User: What is the target, and where does the binder sit on it?

Expert: It is a cyclase family protein from an Acidobacteriota bacterium. The site combines an exposed strand with neighboring loops and short helices, and includes several tryptophans.

User: The target sequence, possibly one domain of the protein, is: MPRSLLLSGIGEERAVFPFHCYAVGMIRRIDLDHGQRDDSSDTSAPLYSLPIIVLASVGPMRHEVNVPFHDSQVKGKAVLIQTGWDVRWGTEAYWEPGPFLSDELIFRLVRSGVGVVGVDFWITGKRQTDLIPGGKIPIVENLGDLSTLPRWGSIFHVMPLQSGVRAYVEITS

The starting design, a 73-residue minibinder, is: MVLPLGFTLVNGTLIIRAMPYDMSGNTPAQREARRILRRIQAARQRGDDDEARRLGKRLHRLIAANPEDFKRR

Predicted structure:
């Protein structure tokens, strides 16, 4: 069995069975807004369309979120911070005091040139946003289950709706 | 400039709310939900996290009590 090497630049290959290649990536969407609304998906341009990096903050007692990353990994990206708080969505417990971004994390995200931050909890106004000088990074809150996403390489989309936004990740294979 | 309902500016930071429920109709529950969301927006803009929390709980109770008005898709 010849190694059919279709890597770029190395096309040595014994083509025993020619094929018609319909090679297009399959596009799959993972909704992150706790529901799927498609009534406005094509009415306007996305507000943001950025490659993701998912950073998990694990541990049952950590409300002050600080996740490790290399600054170069996050530049220009949608940094999605997974805490697991989303399991409370739809209950009163969701609105109890929960995760918040640490001062150090906020500073590093701003310094690193992150394009948008996504979180699976709600943002309190004074405690967290008072530390983001000039409001340089928008934050998308109330995201759903981030544990099902690829960690890198997929595109996070934020689409306007009448009463908020649709947030989802587009996966191409 | 008036921000759309799912957008709130807090100390210059844009907070964007993912919206899981259909609130485009005009049932009494849907109208009340939009009123609650606007109150949440205002409370967040002035830094009143306690009021925003109360209103969030109220919103979730309203949605839970009216499942036919707030279908998720």

How do they fit together?

Expert: The binder's second strand pairs with the target's strand at Ile139 and Glu141, while its second helix lies across the target's Trp95. None of these binders has been made or tested, so all structures and binding effects are predictions.

User: The first round mutates binder asparagine 11 to leucine. This loop residue hydrogen-bonds to the target's Asp130. What happens?

Expert: Computed binding goes down. Leucine only grazes the target's Asp130 and Lys136, and its inability to donate a side-chain hydrogen bond probably explains the loss. Asparagine stays.

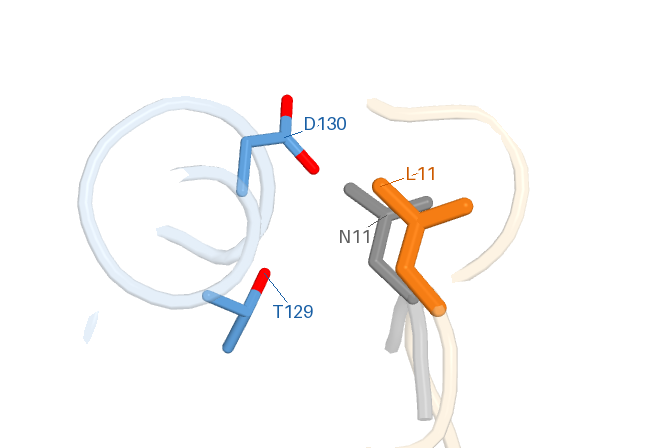
Binder asparagine 11 to leucine near the target's Thr129 and Asp130, with the old side chain gray, the new one orange and target residues blue. These views use one predicted model apiece and draw its polar contacts as dashes; the text follows the consensus of the predictions, so the two can differ.

User: What about arginine 72 to glycine, in the binder's tail, which brushes the target's His34, Gly35 and Gln36?

Expert: Computed binding is about level, and the mutation is not kept. Glycine still skims the target's Gly35 and Gln36, so the arginine seems to add little in this design.

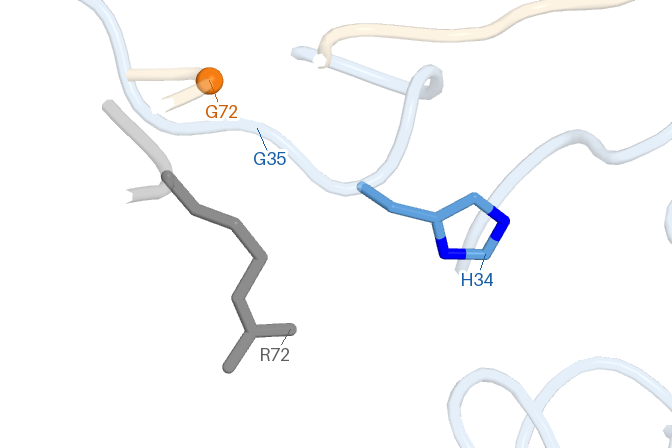
Binder arginine 72 to glycine, with the target's His34 and Gly35.

User: Next come glycine 12 to tryptophan, aspartate 49 to tryptophan and arginine 73 to lysine. Binder Asp49, in the second helix, touches the target's Thr124 and hydrogen-bonds to its Gly125 backbone. The other two sit in loops, lightly meeting the target's Gly134 and Gly135, and Gln36 and Arg37, respectively.

Expert: The result is a large predicted loss, and all three are dropped. The binder can no longer be placed reliably. The bulky tryptophans may not fit, but no single mutation can be blamed.

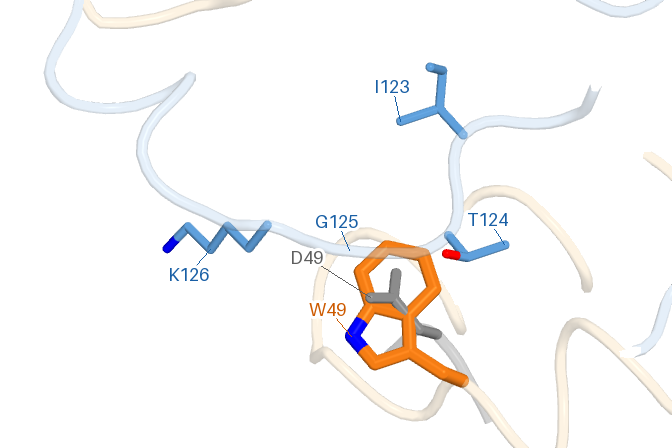
Binder aspartate 49 to tryptophan, with the target's Ile123, Thr124, Gly125 and Lys126.

User: And leucine 5 to aspartate, in a binder loop resting against the target's Ser163?

Expert: This scores above the starting design in the predictions and becomes the best design so far. Aspartate keeps that contact and adds a backbone hydrogen bond with the target's Gly164, while binder Arg17 gains a bond to Ser163. A small polar residue may suit this polar loop better than leucine.

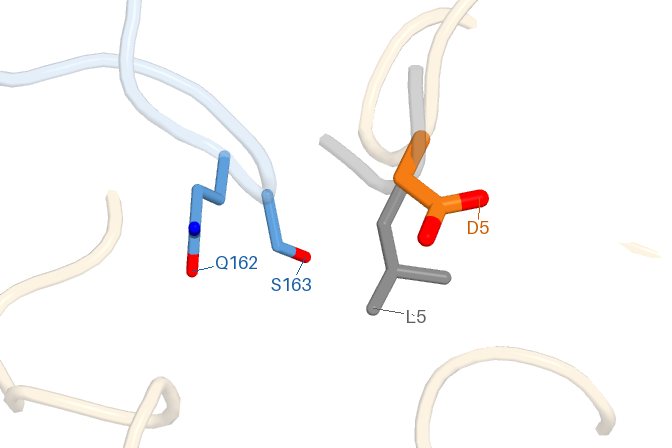
Binder leucine 5 to aspartate, with the target's Gln162 and Ser163.

User: How does leucine 14 to histidine fare? It is in the binder's second strand, lying against the target's Pro138 and pairing backbones with Ile139.

Expert: It is computed to be unfavorable, so leucine stays. Histidine keeps both contacts, but binder Asp5 and Arg17 lose theirs with the target's Ser163. A polar ring may cover proline less well, though the local contacts don't settle it.

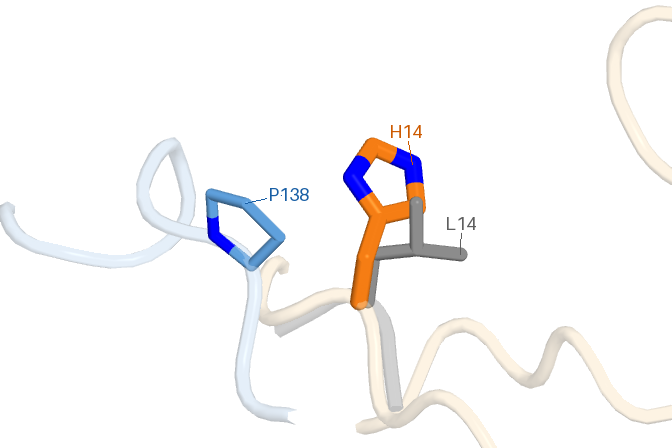
Binder leucine 14 to histidine, with the target's Pro138.

User: On the same strand, arginine 17 to isoleucine? The arginine hydrogen-bonds to the target's Ser163 and, through its backbone, to Val165.

Expert: That brings a predicted loss and is discarded. Isoleucine makes neither bond and only skirts the target's Glu141, Asn142, Gly164 and Val165. These largely polar surroundings likely prefer a long polar side chain.

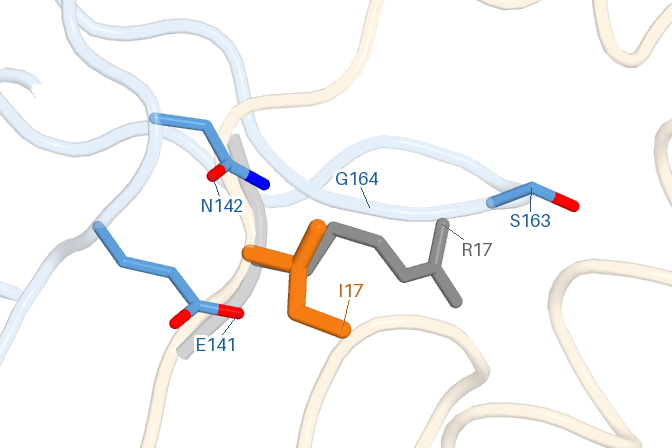
Binder arginine 17 to isoleucine, with the target's Glu141, Asn142, Ser163 and Gly164.

User: Now valine 10 to isoleucine, alanine 18 to valine and alanine 64 to arginine. Binder Val10, in the first strand, grazes the target's Gly125. Binder Ala18, in a loop, touches Asp33 and pairs backbones with Glu141, while Ala64, in the second helix, has no lasting contact.

Expert: Computed binding goes up, and all three carry forward. Binder Ile10 reaches the target's Thr129, Val18 adds packing and a backbone hydrogen bond with Asn142, and Arg64 bonds to the Gly90 backbone. Binder Arg17 loses its bonds to Ser163 and Val165. The added reach plausibly helps, but the credit cannot be divided.

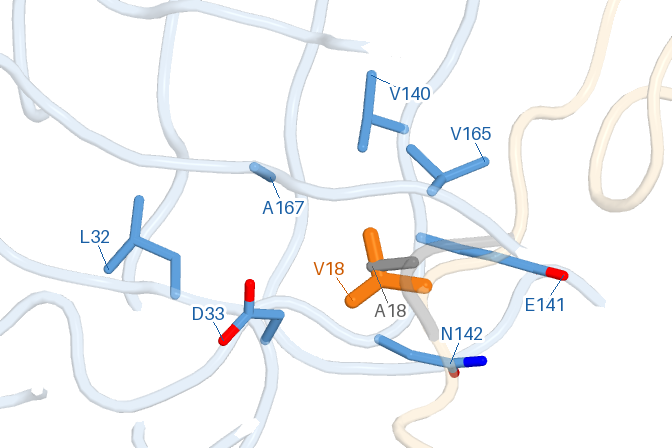
Binder alanine 18 to valine, with target residues including Asp33, Glu141 and Asn142.

User: What about leucine 14 to tyrosine, at the binder strand position touching the target's Pro138 and Ile139?

Expert: In the predictions it scores below the best design so far, and leucine remains. The backbone pairing survives, but the Pro138 contact goes, and binder Asn11 and Thr13 let go of the target's Thr129. Taken with histidine, this suggests that an aliphatic side chain fits better than a ring.

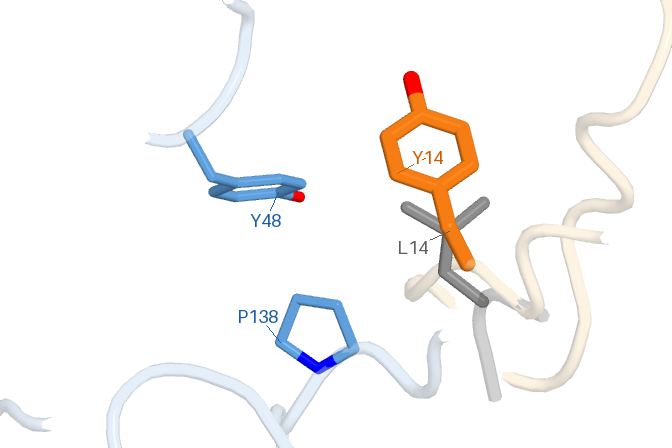
Binder leucine 14 to tyrosine, with the target's Tyr48 and Pro138.

User: The next round is lysine 57 to alanine, in the binder's second helix. The lysine lies against the target's Glu92, Trp95 and Glu96, forming a salt bridge with the last.

Expert: It is a predicted gain, giving a new best design so far. Alanine touches only Glu92, while binder Asn11 and Asp49 gain hydrogen bonds to the target's backbone at Gly125 and Lys126, respectively. Exposed salt bridges are often worth little, and the binder may settle differently without this one.

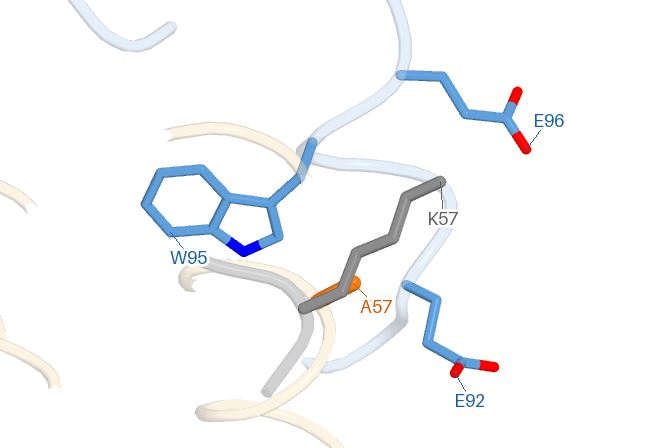
Binder lysine 57 to alanine, with the target's Glu92, Trp95 and Glu96.

User: And arginine 44 to leucine, in the binder's first helix? The arginine touches the target's Trp122, hydrogen-bonds to the Ile123 backbone and forms a salt bridge with Glu141.

Expert: Computed binding goes down sharply, so arginine stays. Leucine gives up all of these and meets only the target's Thr124. Binder Arg17 picks up a salt bridge to Glu141, but apparently cannot replace a residue that combines charge, hydrogen bonding and packing.

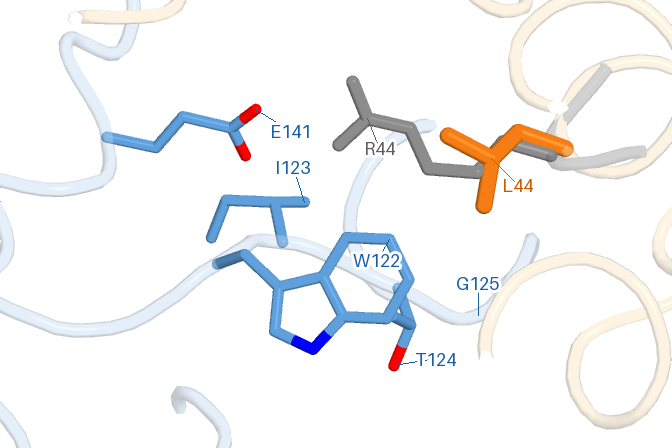
Binder arginine 44 to leucine, with target residues including Trp122, Ile123, Thr124 and Glu141.

User: How about histidine 60 to lysine, in the binder's second helix? It nestles among the target's Trp89, Gly90, Thr91, Tyr94 and Trp95, hydrogen-bonding to Trp95 and the Thr91 backbone.

Expert: This is computed to be strongly unfavorable and is dropped. The binder shifts, leaving lysine in faint contact with the target's Arg37 and Asp38. The aromatic pocket probably needs a compact ring with well-aimed hydrogen bonds, which flexible lysine cannot supply.

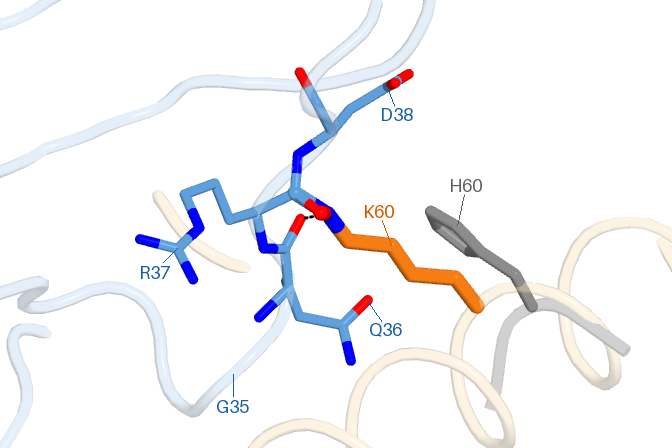
Binder histidine 60 to lysine, with the old binder laid onto the new pose and the target's Gly35, Gln36, Arg37 and Asp38 drawn.

User: Next are methionine 23 to leucine, glycine 56 to aspartate and alanine 57 to lysine. Binder Met23, in a loop, brushes the target's Ser163. In the second helix, the Gly56 backbone bonds to the target's Trp95, and Ala57 touches Glu92.

Expert: Computed binding hardly moves, and none is kept. The binder's Leu23 backbone bonds to the target's Ser163, Asp56 trades the Trp95 bond for packing, and Lys57 restores the Glu96 salt bridge. Binder Asp5, Phe7 and Asn11 lose contacts, so gains and losses may cancel.

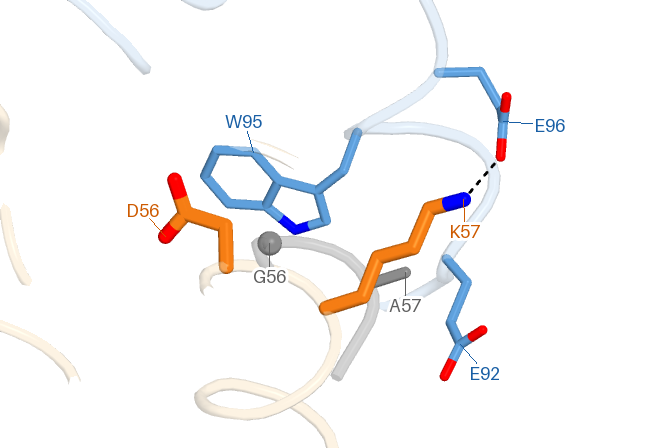
Binder alanine 57 to lysine and glycine 56 to aspartate, with the target's Glu92, Trp95 and Glu96.

User: What of isoleucine 15 to leucine, arginine 53 to methionine and glycine 56 to proline? Binder Ile15, in the second strand, contacts the target's Ile123, Ile139 and Glu141. In the second helix, Arg53 covers the target's Trp95, Glu96, Pro97 and Trp122, and Gly56 bonds to Trp95.

Expert: The trio scores far below the best design so far in the predictions and is discarded. Binder Leu15 keeps the same partners, Met53 touches only the target's Pro97 and Thr124, and Pro56 meets Trp95 and Trp122 without the bond. Proline may strain the helix and methionine leaves the tryptophans, but neither effect is isolated.

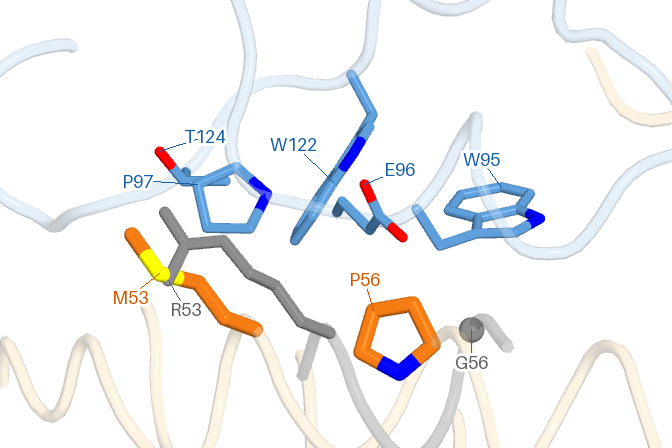
Binder arginine 53 to methionine and glycine 56 to proline, with the target's Trp95, Glu96, Pro97, Trp122 and Thr124.

User: And isoleucine 15 to alanine alone, where the binder's strand meets the target's Ile123, Ile139 and Glu141?

Expert: The predicted loss is large, so isoleucine stays. Alanine scarcely reaches Ile139, probably leaving a hydrophobic gap between the target's two isoleucines.

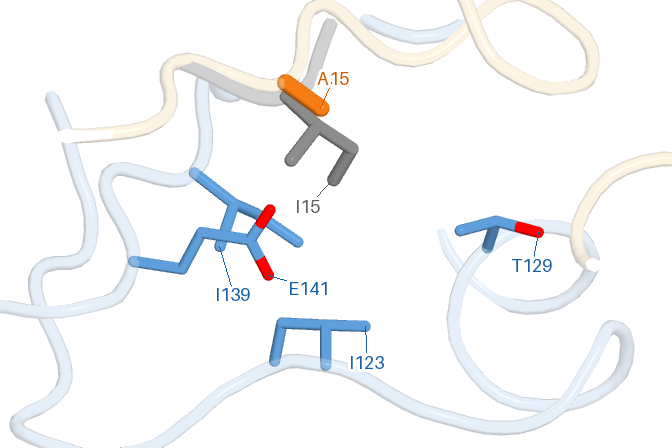
Binder isoleucine 15 to alanine, with the target's Ile123, Thr129, Ile139 and Glu141.

User: What about arginine 72 to histidine? In the best design so far, this binder tail residue hydrogen-bonds to the target's Ser163 backbone.

Expert: Computed binding goes down steeply, and arginine is retained. Histidine rests against the target's Gly35 instead, and binder Asp5 and Phe7 lose contacts with Gly164 and Pro160. The lost bond may matter, though glycine was tolerated in the starting design, which lacks it.

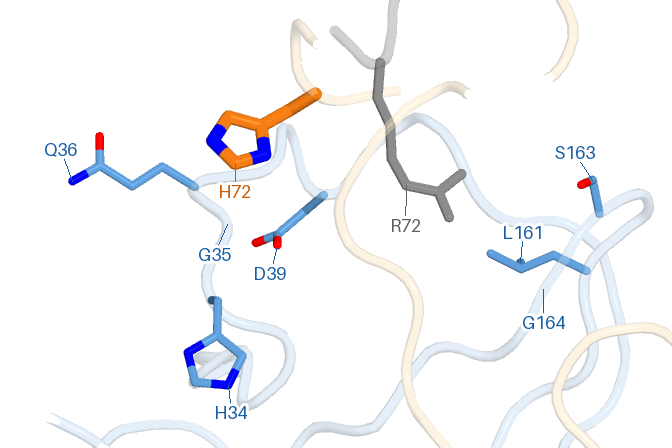
Binder arginine 72 to histidine, with target residues including His34, Gly35 and Ser163.

User: How does phenylalanine 7 to valine do? It sits in the binder's first strand, against the target's Leu47, Pro160 and Val165.

Expert: It is computed to be unfavorable and is not kept. Valine only just reaches Leu47 and Val165, and seems too short to cover this hydrophobic patch.

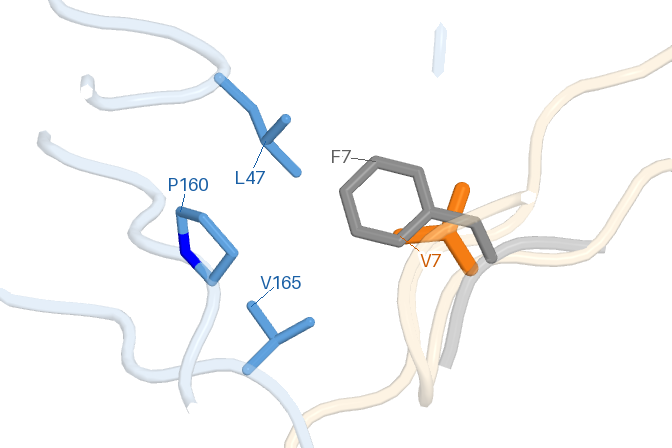
Binder phenylalanine 7 to valine, with the target's Leu47, Pro160 and Val165.

User: And serine 24 to tryptophan, in a binder loop that skims the target's Ser163?

Expert: A large predicted loss follows, so serine stays. Tryptophan presses against the target's Ser163 and Gly164, while binder Asp5 loses its bond to Gly164 and Ile15 its contact with Ile123. The bulk may push the binder out of its fit.

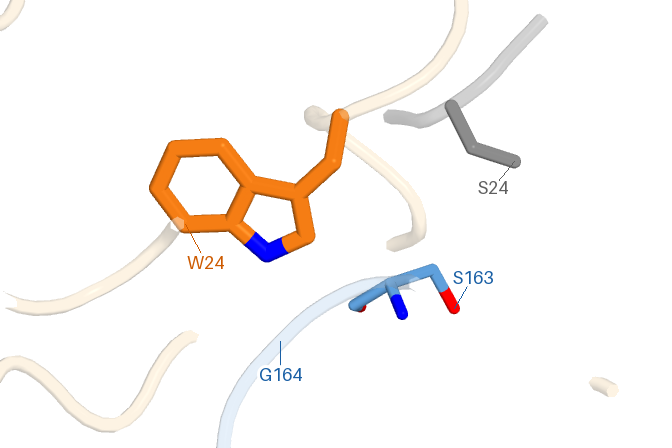
Binder serine 24 to tryptophan, with the target's Ser163 and Gly164.

User: What happens with arginine 72 to tyrosine, replacing the binder tail's bond to the target's Ser163 backbone?

Expert: Computed binding goes down, and arginine stays. Like histidine, tyrosine lies against the target's Gly35. Binder Arg73 takes over the Ser163 bond, which may be why the loss is smaller than with histidine.

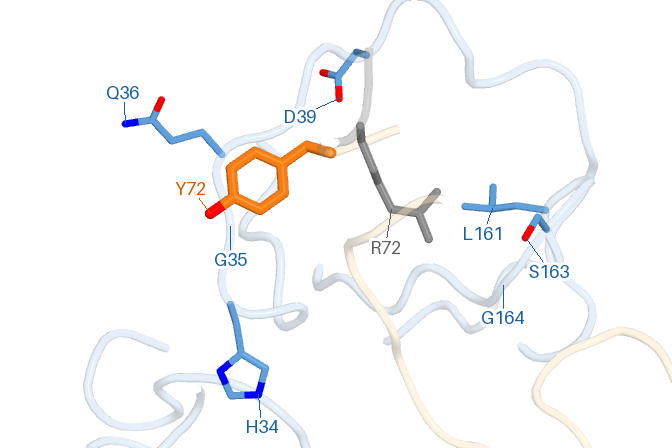
Binder arginine 72 to tyrosine, with target residues including Gly35, Gln36 and Ser163.

User: Which design is best overall?

Expert: The one combining leucine 5 to aspartate, valine 10 to isoleucine, alanine 18 to valine, lysine 57 to alanine and alanine 64 to arginine. In predicted binding it scores far above the start, with a confidently modelled interface.

Its sequence is: MVLPDGFTLINGTLIIRVMPYDMSGNTPAQREARRILRRIQAARQRGDDDEARRLGARLHRLIRANPEDFKRR

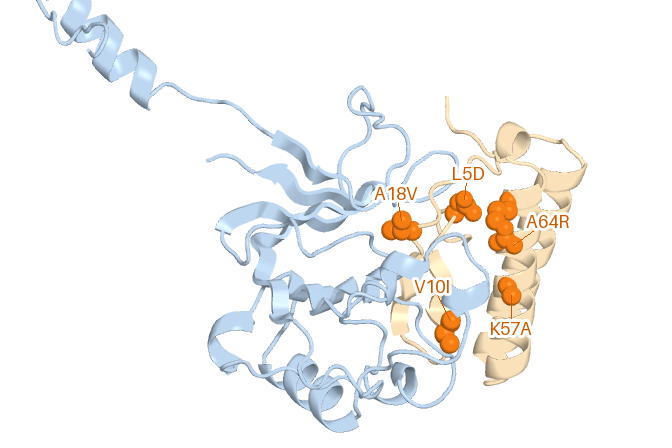
The final complex, with the target pale blue, the binder pale orange and side chains that differ from the start as orange spheres.

User: So what does this target want from a binder?

Expert: The predictions favor a strand paired with the target's Ile139 and Glu141, supported by hydrophobic side chains: binder Ile15 against the target's Ile123 and Ile139, Leu14 against Pro138, and Phe7 over Leu47, Pro160 and Val165. They also favor two polar anchors, binder Arg44 at the target's Glu141 and Ile123 backbone, and binder His60 among Trp89, Tyr94 and Trp95.

Around the edges, they favor polar residues at binder positions 5, 11 and 17, alanine at 57 and arginine at 72, with Ile10, Val18 and Arg64 supported only as a group. They disfavor replacing either anchor, shrinking position 7 or 15, putting rings at 14 or 72, and crowding the target's Ser163 loop with a bulky residue at 24.